Binding the strand edge of a halobacterial acyl-CoA thioesterase

The edge of a β-sheet poses a double chemical problem: its backbone needs hydrogen-bond partners, while the mix of oily, polar and charged side chains around it needs compatible neighbours. This site on acyl-CoA thioesterase from Halobacteria presents such an edge, flanked by a helix and loops. The starting design, a 94-residue minibinder, meets it with a strand, two helices and a loop.

Target sequence: MSDYSFTHDVEVRYHDLDPMGHVNNAVYASYFEQARIAYFEEVLDVPVDEIESVLANLEIDFRRPVEMDHDVTVALRVPELGETSIPMEYEVRADGAVAATGETVQVAVDGETKSSRPIPDSWREQIRTFEGL

Starting binder: GLRERVRIFAELDDDGDVLLIIEVRAWDDDDDDDDDDDDAVVVVTVYYDPDTGRLVEVTVVSLPWDEPFSPASPLELAAAAGFSPADAAAALAR

Structure prediction before any mutation:
Amino acid sequence: MSDYSFTHDVEVRYHDLDPMGHVNNAVYASYFEQARIAYFEEVLDVPVDEIESVLANLEIDFRRPVEMDHDVTVALRVPELGETSIPMEYEVRADGAVAATGETVQVAVDGETKSSRPIPDSWREQIRTFEGL
Amino acid sequence: GLRERVRIFAELDDDGDVLLIIEVRAWDDDDDDDDDDDDAVVVVTVYYDPDTGRLVEVTVVSLPWDEPFSPASPLELAAAAGFSPADAAAALAR
């Protein structure tokens, strides 16, 4: 599953670095979030304040360090859709080499009750079209 | 080289408490890419009161301990990822 159609550039911040000059492992989760927000805005046309979902699952596989001078991009794809869940897969690339891979699962929720709900039809259609599902 | 994988997920237990399960797995892929038996595993379970969102308990299980890799700070990573006990409870309950 190496075919990604969506990428997002992220900025390495000086404050993200540990004393060794490597991006802290916790910061990778924020890179996933940045890419996810961009995906919702650019593919689904959903502004960040209207993303009504909760994070249910996160996996990160750390492969090599990210440093201040790397050009960092995050590739993101949705390989399939559940009834209420949106699994997402990620690659963090530093100068084109894979630095980390990961997965998240977002659960669509009702904005008032926060209970899980079926993925909105518009989200489902746009994701299926973009990802070729 | 040394490899690390972190997995975090939320559940509700039978009492309605919100659990965050954080699994940290570390291994050396230079010596044993296809043998998972040598992996170091740490499982951190964090229990939250669903009404208040306060941390109630943290338990840690590690196996095997004698070759730990430098794992991520699992609680710090969970916080940075934005897991919300209150939101998870609402989404999982119905």

All structures and binding outcomes here are computed predictions, and none comes from an assay. Each round makes a substitution in the running best binder, initially the starting design.

1. Binder A81, in the first helix, lightly touches target A29, L55 and L58. Is A81P a gain, a loss or neutral for binding? Prediction: A large loss. Proline grazes target S30 and E33 instead, and packing disappears between binder A80 and target A26, and between binder A90 and target K114. Proline lacks a backbone NH and probably distorts the helix where alanine fits easily.

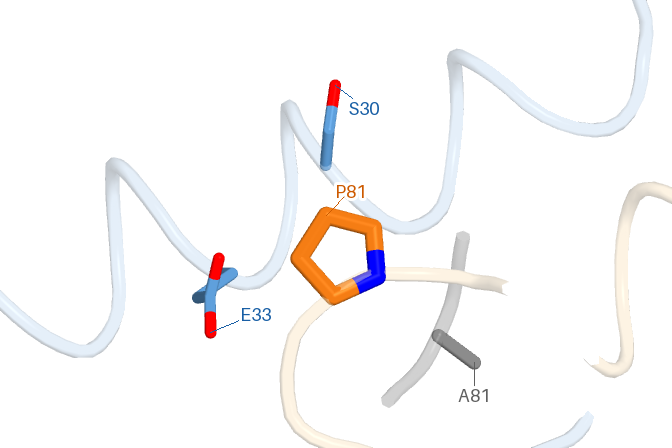
A81P near target S30 and E33, with the old binder laid onto the new pose, the old side chain gray, the new one orange and target residues blue. In every panel, a dashed line is a polar contact in that particular model; a bond that most other predictions lack is treated as absent in the text.

2. Binder F83, in a loop, lies against target L55, A56, N57 and L58. Is F83L enhancing, neutral or detrimental to affinity? Prediction: Detrimental. Leucine retains only target L55, suggesting that it takes the broad aromatic ring to cover this stretch of strand.

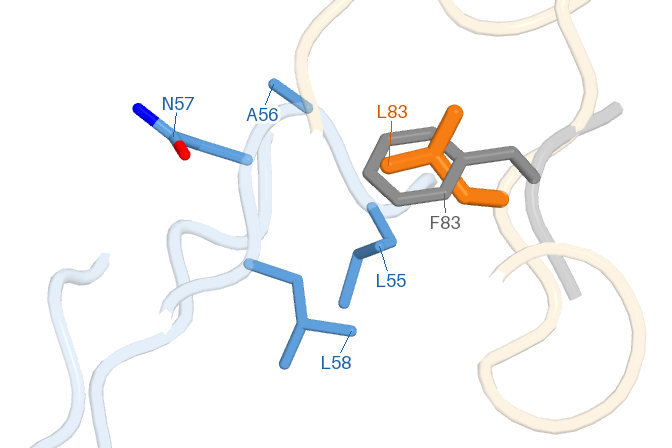
F83L beside target L55, A56, N57 and L58.

3. Binder L77, in the first helix, nestles among target N25, A26, I60 and F62. Would L77W tighten or loosen the grip on the target? Prediction: Loosen it. Tryptophan keeps target N25 and A26 but loses I60 and F62. Although hydrophobic, its large, rigid ring seems poorly shaped to reach them.

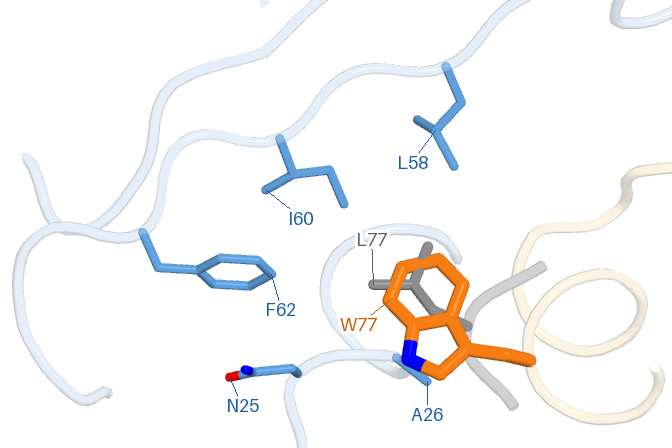
L77W among target N25, A26, L58, I60 and F62.

4. Binder A81 has only a methyl group with which to brush target A29, L55 and L58. What is the likely effect of A81E? Prediction: Likely a large loss in binding. The variant cannot be placed reliably on the target. A longer, charged side chain is plausibly hard to accommodate in these nonpolar surroundings.

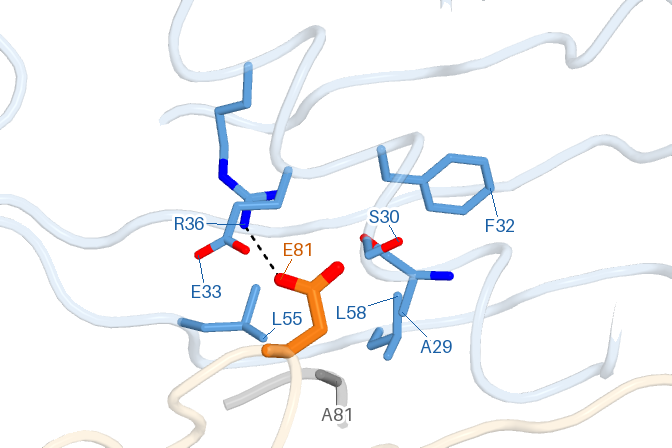
A81E with target residues including A29, E33, L55 and L58.

5. Binder L77 spans target N25 and A26 on one side and I60 and F62 on the other. Is the L77Q version a better binder than the running best? Prediction: No, it is a poorer binder. Glutamine holds only target N25 and A26, and binder A80 loses its packing against target A26. A polar amide is probably a poor partner for the two hydrophobic strand residues.

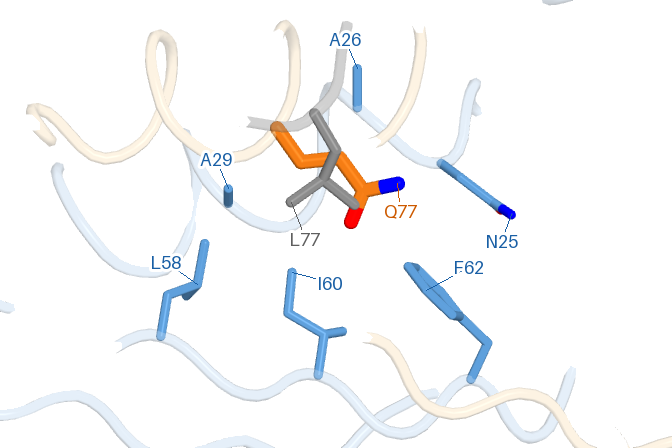
L77Q with target residues including N25, A26, I60 and F62.

6. Binder A10, in the strand, shares a backbone hydrogen bond with target A56. Should A10R be labelled a gain, a loss or neutral? Prediction: A loss. Arginine finds no lasting contact, and the binder shifts. Binder A81 and F83 gain contacts around target N25, while binder E4 loses its hydrogen bond to target N25 and packing on target F62, and binder I8 stops packing against target L58. The long side chain may not fit the original strand pairing.

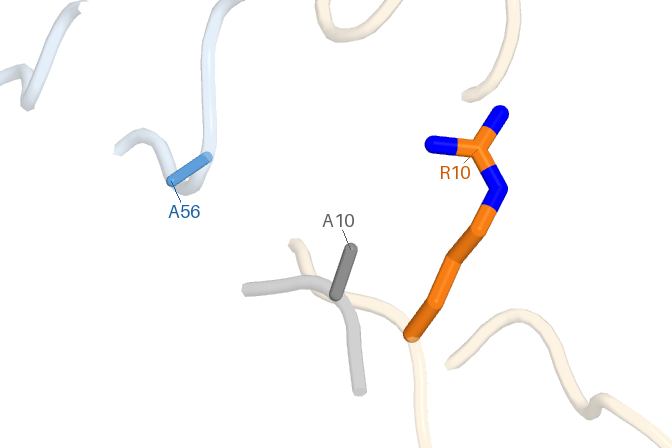
A10R beside target A56.

7. Binder R7, in mid-strand, rests against target E59. How should the effect of R7P on affinity be classified: enhancing, neutral or detrimental? Prediction: Strongly detrimental. No dependable bound arrangement emerges. Proline probably bends the strand between binder V6 and I8, whose backbones pair with target I60 and L58.

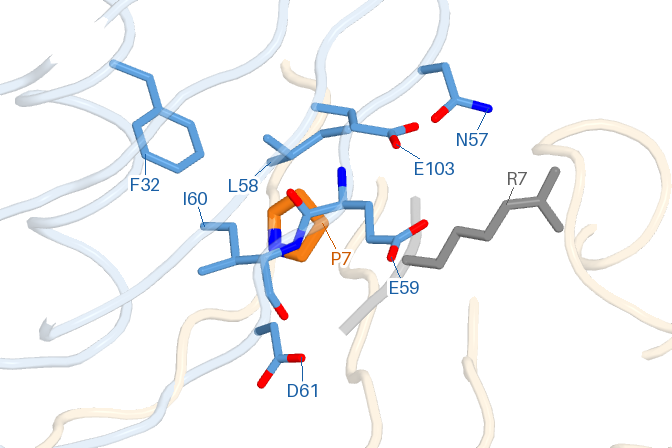
R7P laid onto the earlier design's pose, near target residues including L58, E59 and I60.

8. Binder E4, in the strand, hydrogen-bonds to target N25 and meets target F62 through both backbone pairing and packing. Would E4F tighten or loosen the grip? Prediction: Loosen it. Both contacts with target F62 survive, but the bond to target N25 goes, as does the packing of binder A80 on target A26. The likely cost is that phenylalanine cannot replace glutamate as a hydrogen-bond acceptor.

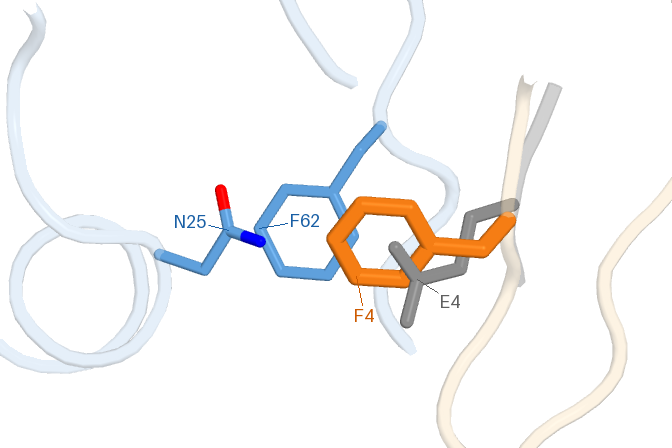
E4F beside target N25 and F62.

9. Binder L77 touches the hydrophobic target residues I60 and F62 as well as N25 and A26. What is the likely effect of L77K? Prediction: Likely a large loss in binding. The complex is too uncertain for contacts to be read. As with tryptophan and glutamine, leucine's compact, oily shape is gone, and burying a charge may add a further penalty.

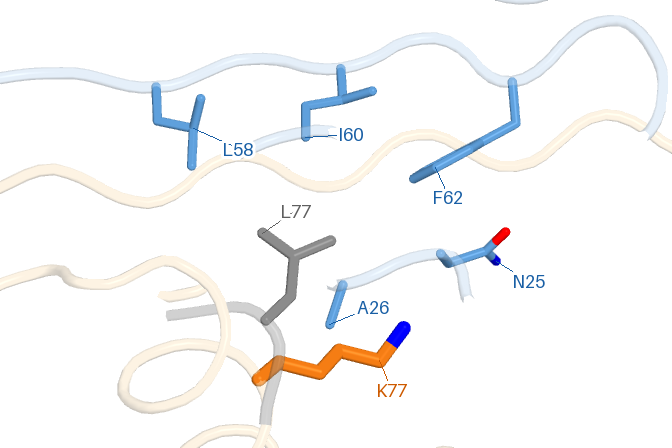
L77K with target N25, A26, L58, I60 and F62.

10. Binder F9, in the strand, leans on target N57. Does the F9L version bind better than the running best? Prediction: Yes, it is the better binder. Leucine only skims target A56 and N57, while binder A91 replaces binder D87 in packing against target V54. The smaller side chain may let the second helix settle differently, though its own contacts do not explain the gain. F9L is carried forward.

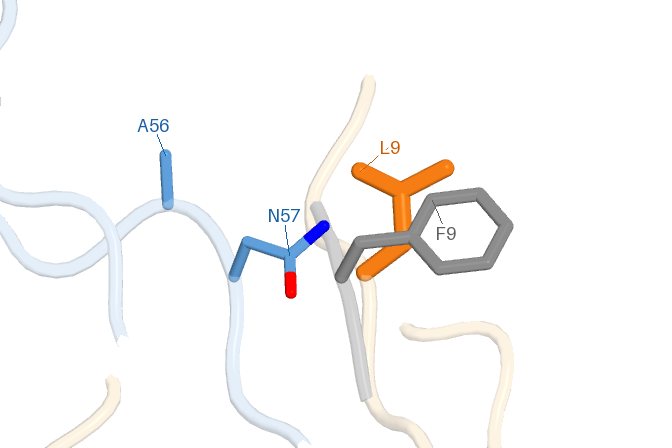
F9L beside target A56 and N57.

11. Binder F83 covers the target strand from L55 to L58. Is F83R a gain, a loss or neutral for binding? Prediction: A large loss. No trustworthy placement of the binder results. Taken with the leucine variant, this suggests that the site needs a broad nonpolar surface, which charged arginine cannot supply despite its size.

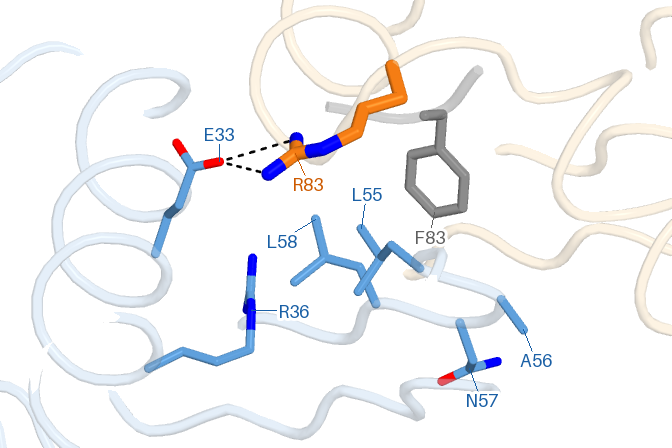
F83R with target E33, R36 and L55 through L58.

12. Binder R3, early in the strand, forms a salt bridge with target D61 and lies against target R63 despite their like charges. Is R3T enhancing, neutral or detrimental to affinity? Prediction: Strongly detrimental. Threonine merely grazes target F62. New packing of binder R5 on target D61, and of binder D87 on target V54, does not compensate. Arginine's salt bridge and reach apparently outweigh any repulsion.

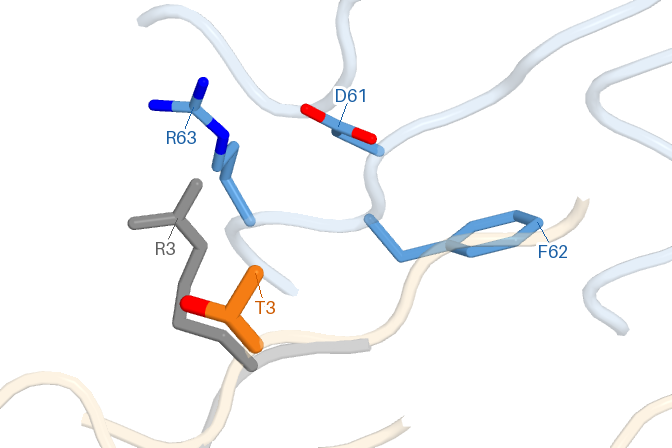
R3T near target D61, F62 and R63.

13. Binder S73, in the first helix, has no persistent contact with the target. Would S73R tighten or loosen the grip? Prediction: Tighten it. Arginine has no steady partner either, so contacts do not explain the gain. Longer-range attraction to this acidic target is one possibility. S73R joins F9L in the running best.

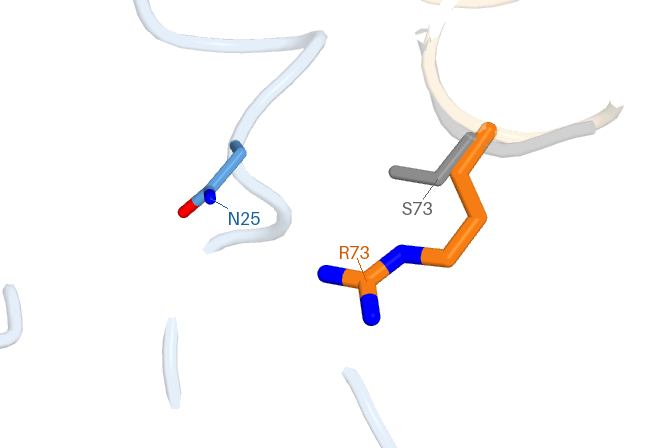
S73R with target N25.

14. Binder A88, in the second helix, only just reaches target V54. What is the likely effect of A88L? Prediction: Likely a gain in binding. Leucine packs against that valine, and elsewhere binder R3 gains a hydrogen bond to the backbone of target F62. The longer hydrophobic side chain probably fills space that alanine leaves open. The running best becomes F9L+S73R+A88L.

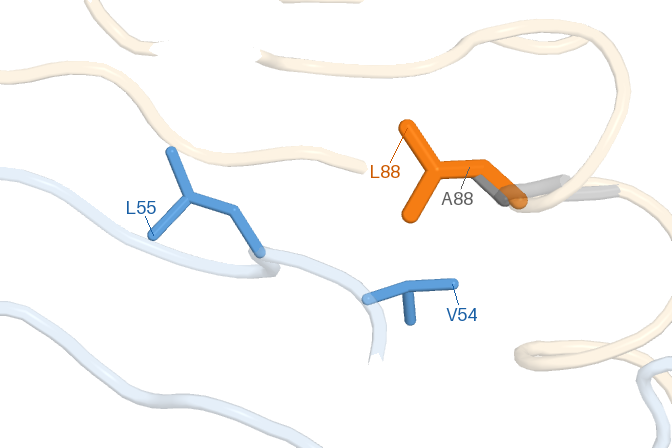
A88L beside target V54 and L55.

15. Binder P68 sits in a loop with no regular target partner. Is the P68Q version a better binder than the running best? Prediction: No, they are about on par. Glutamine also makes no lasting contact, presumably because this position lies outside the interface. The substitution is not kept.

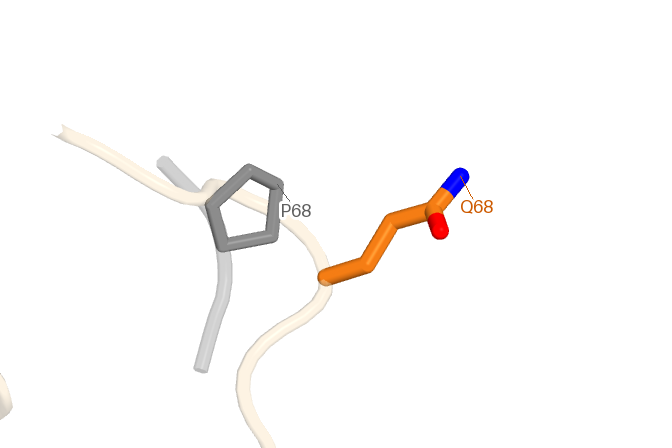
P68Q, with no target residue close enough to be drawn.

16. Binder A80, in the first helix, sits against target A26. Should A80N be labelled a gain, a loss or neutral? Prediction: A large loss. Asparagine hydrogen-bonds to the backbone of target A26, and binder R73 to target N24, but binder A91 loses its packing on target V54. The larger polar group may disturb a close fit, and new hydrogen bonds need not repay the cost of shedding water.

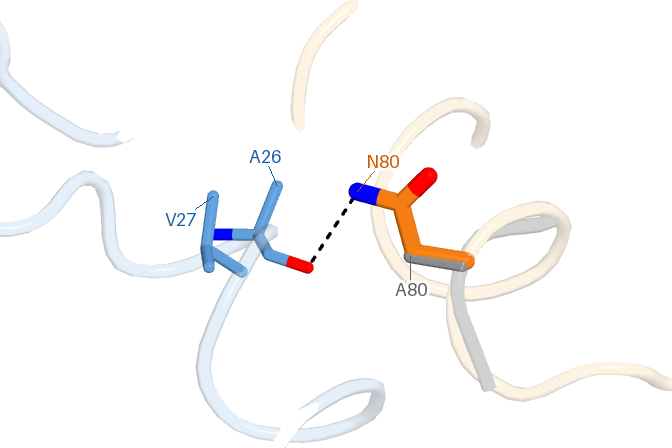
A80N beside target A26 and V27.

17. Binder E4 still hydrogen-bonds to target N25 while pairing with and resting on target F62. Is E4Y enhancing, neutral or detrimental to affinity? Prediction: Strongly detrimental. Like phenylalanine, tyrosine preserves the contacts with target F62 and loses the bond to target N25. This again points to the carboxylate's value, though the contacts do not explain why this loss is larger.

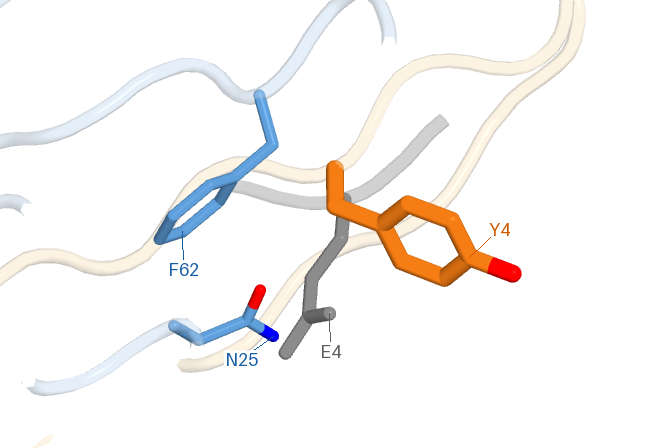
E4Y beside target N25 and F62.

18. Binder R94, at the C-terminus, makes no sustained contact with the target. Would R94N tighten or loosen the grip? Prediction: Neither, likely. Asparagine brushes target S115 and S116, and binder R3 loses its hydrogen bond to the backbone of target F62. These changes seem either minor or offsetting, and the substitution is not kept.

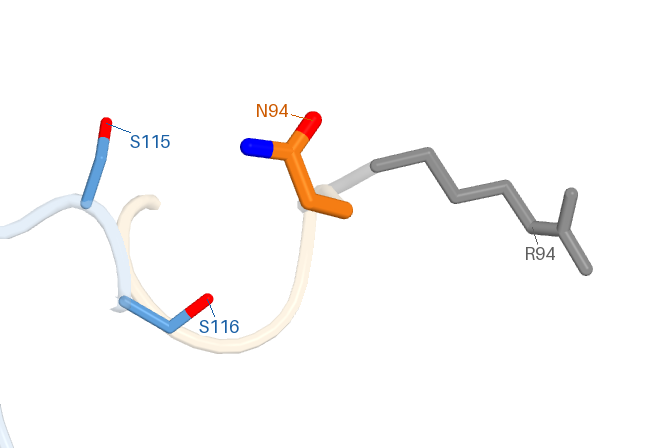
R94N near target S115 and S116.

The best design overall is F9L+S73R+A88L, which has a confidently modelled interface and is predicted to bind far better than the start.

Final binder: GLRERVRILAELDDDGDVLLIIEVRAWDDDDDDDDDDDDAVVVVTVYYDPDTGRLVEVTVVSLPWDEPFSPARPLELAAAAGFSPADLAAALAR

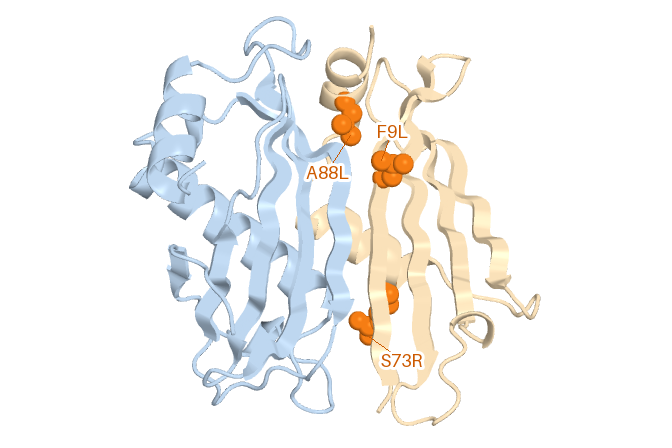
The whole final complex, with the target pale blue, the binder pale orange and the side chains of F9L+S73R+A88L as orange spheres.

For this target, the predictions favor an unbroken strand in which binder positions 4, 6, 8 and 10 pair with the backbone of target F62, I60, L58 and A56. Along it, they favor arginine at binder position 3 for target D61, glutamate at 4 for target N25, leucine over phenylalanine at 9, and alanine over arginine at 10. Binder R5 and R7 add modelled salt bridges to target E59.

Beside the strand, the predictions favor nonpolar binder side chains matched to the available space: leucine at 77, alanine at 80 and 81, phenylalanine at 83 across target L55 to L58, and leucine at 88 against target V54. Arginine at binder position 73 also helps, without a clear partner. The binder substitutions they disfavor are proline in the pairing strand or at 81, aromatic rings at 4, tryptophan at 77, shorter side chains at 3 or 83, and polar or charged groups at 77, 80, 81 and 83.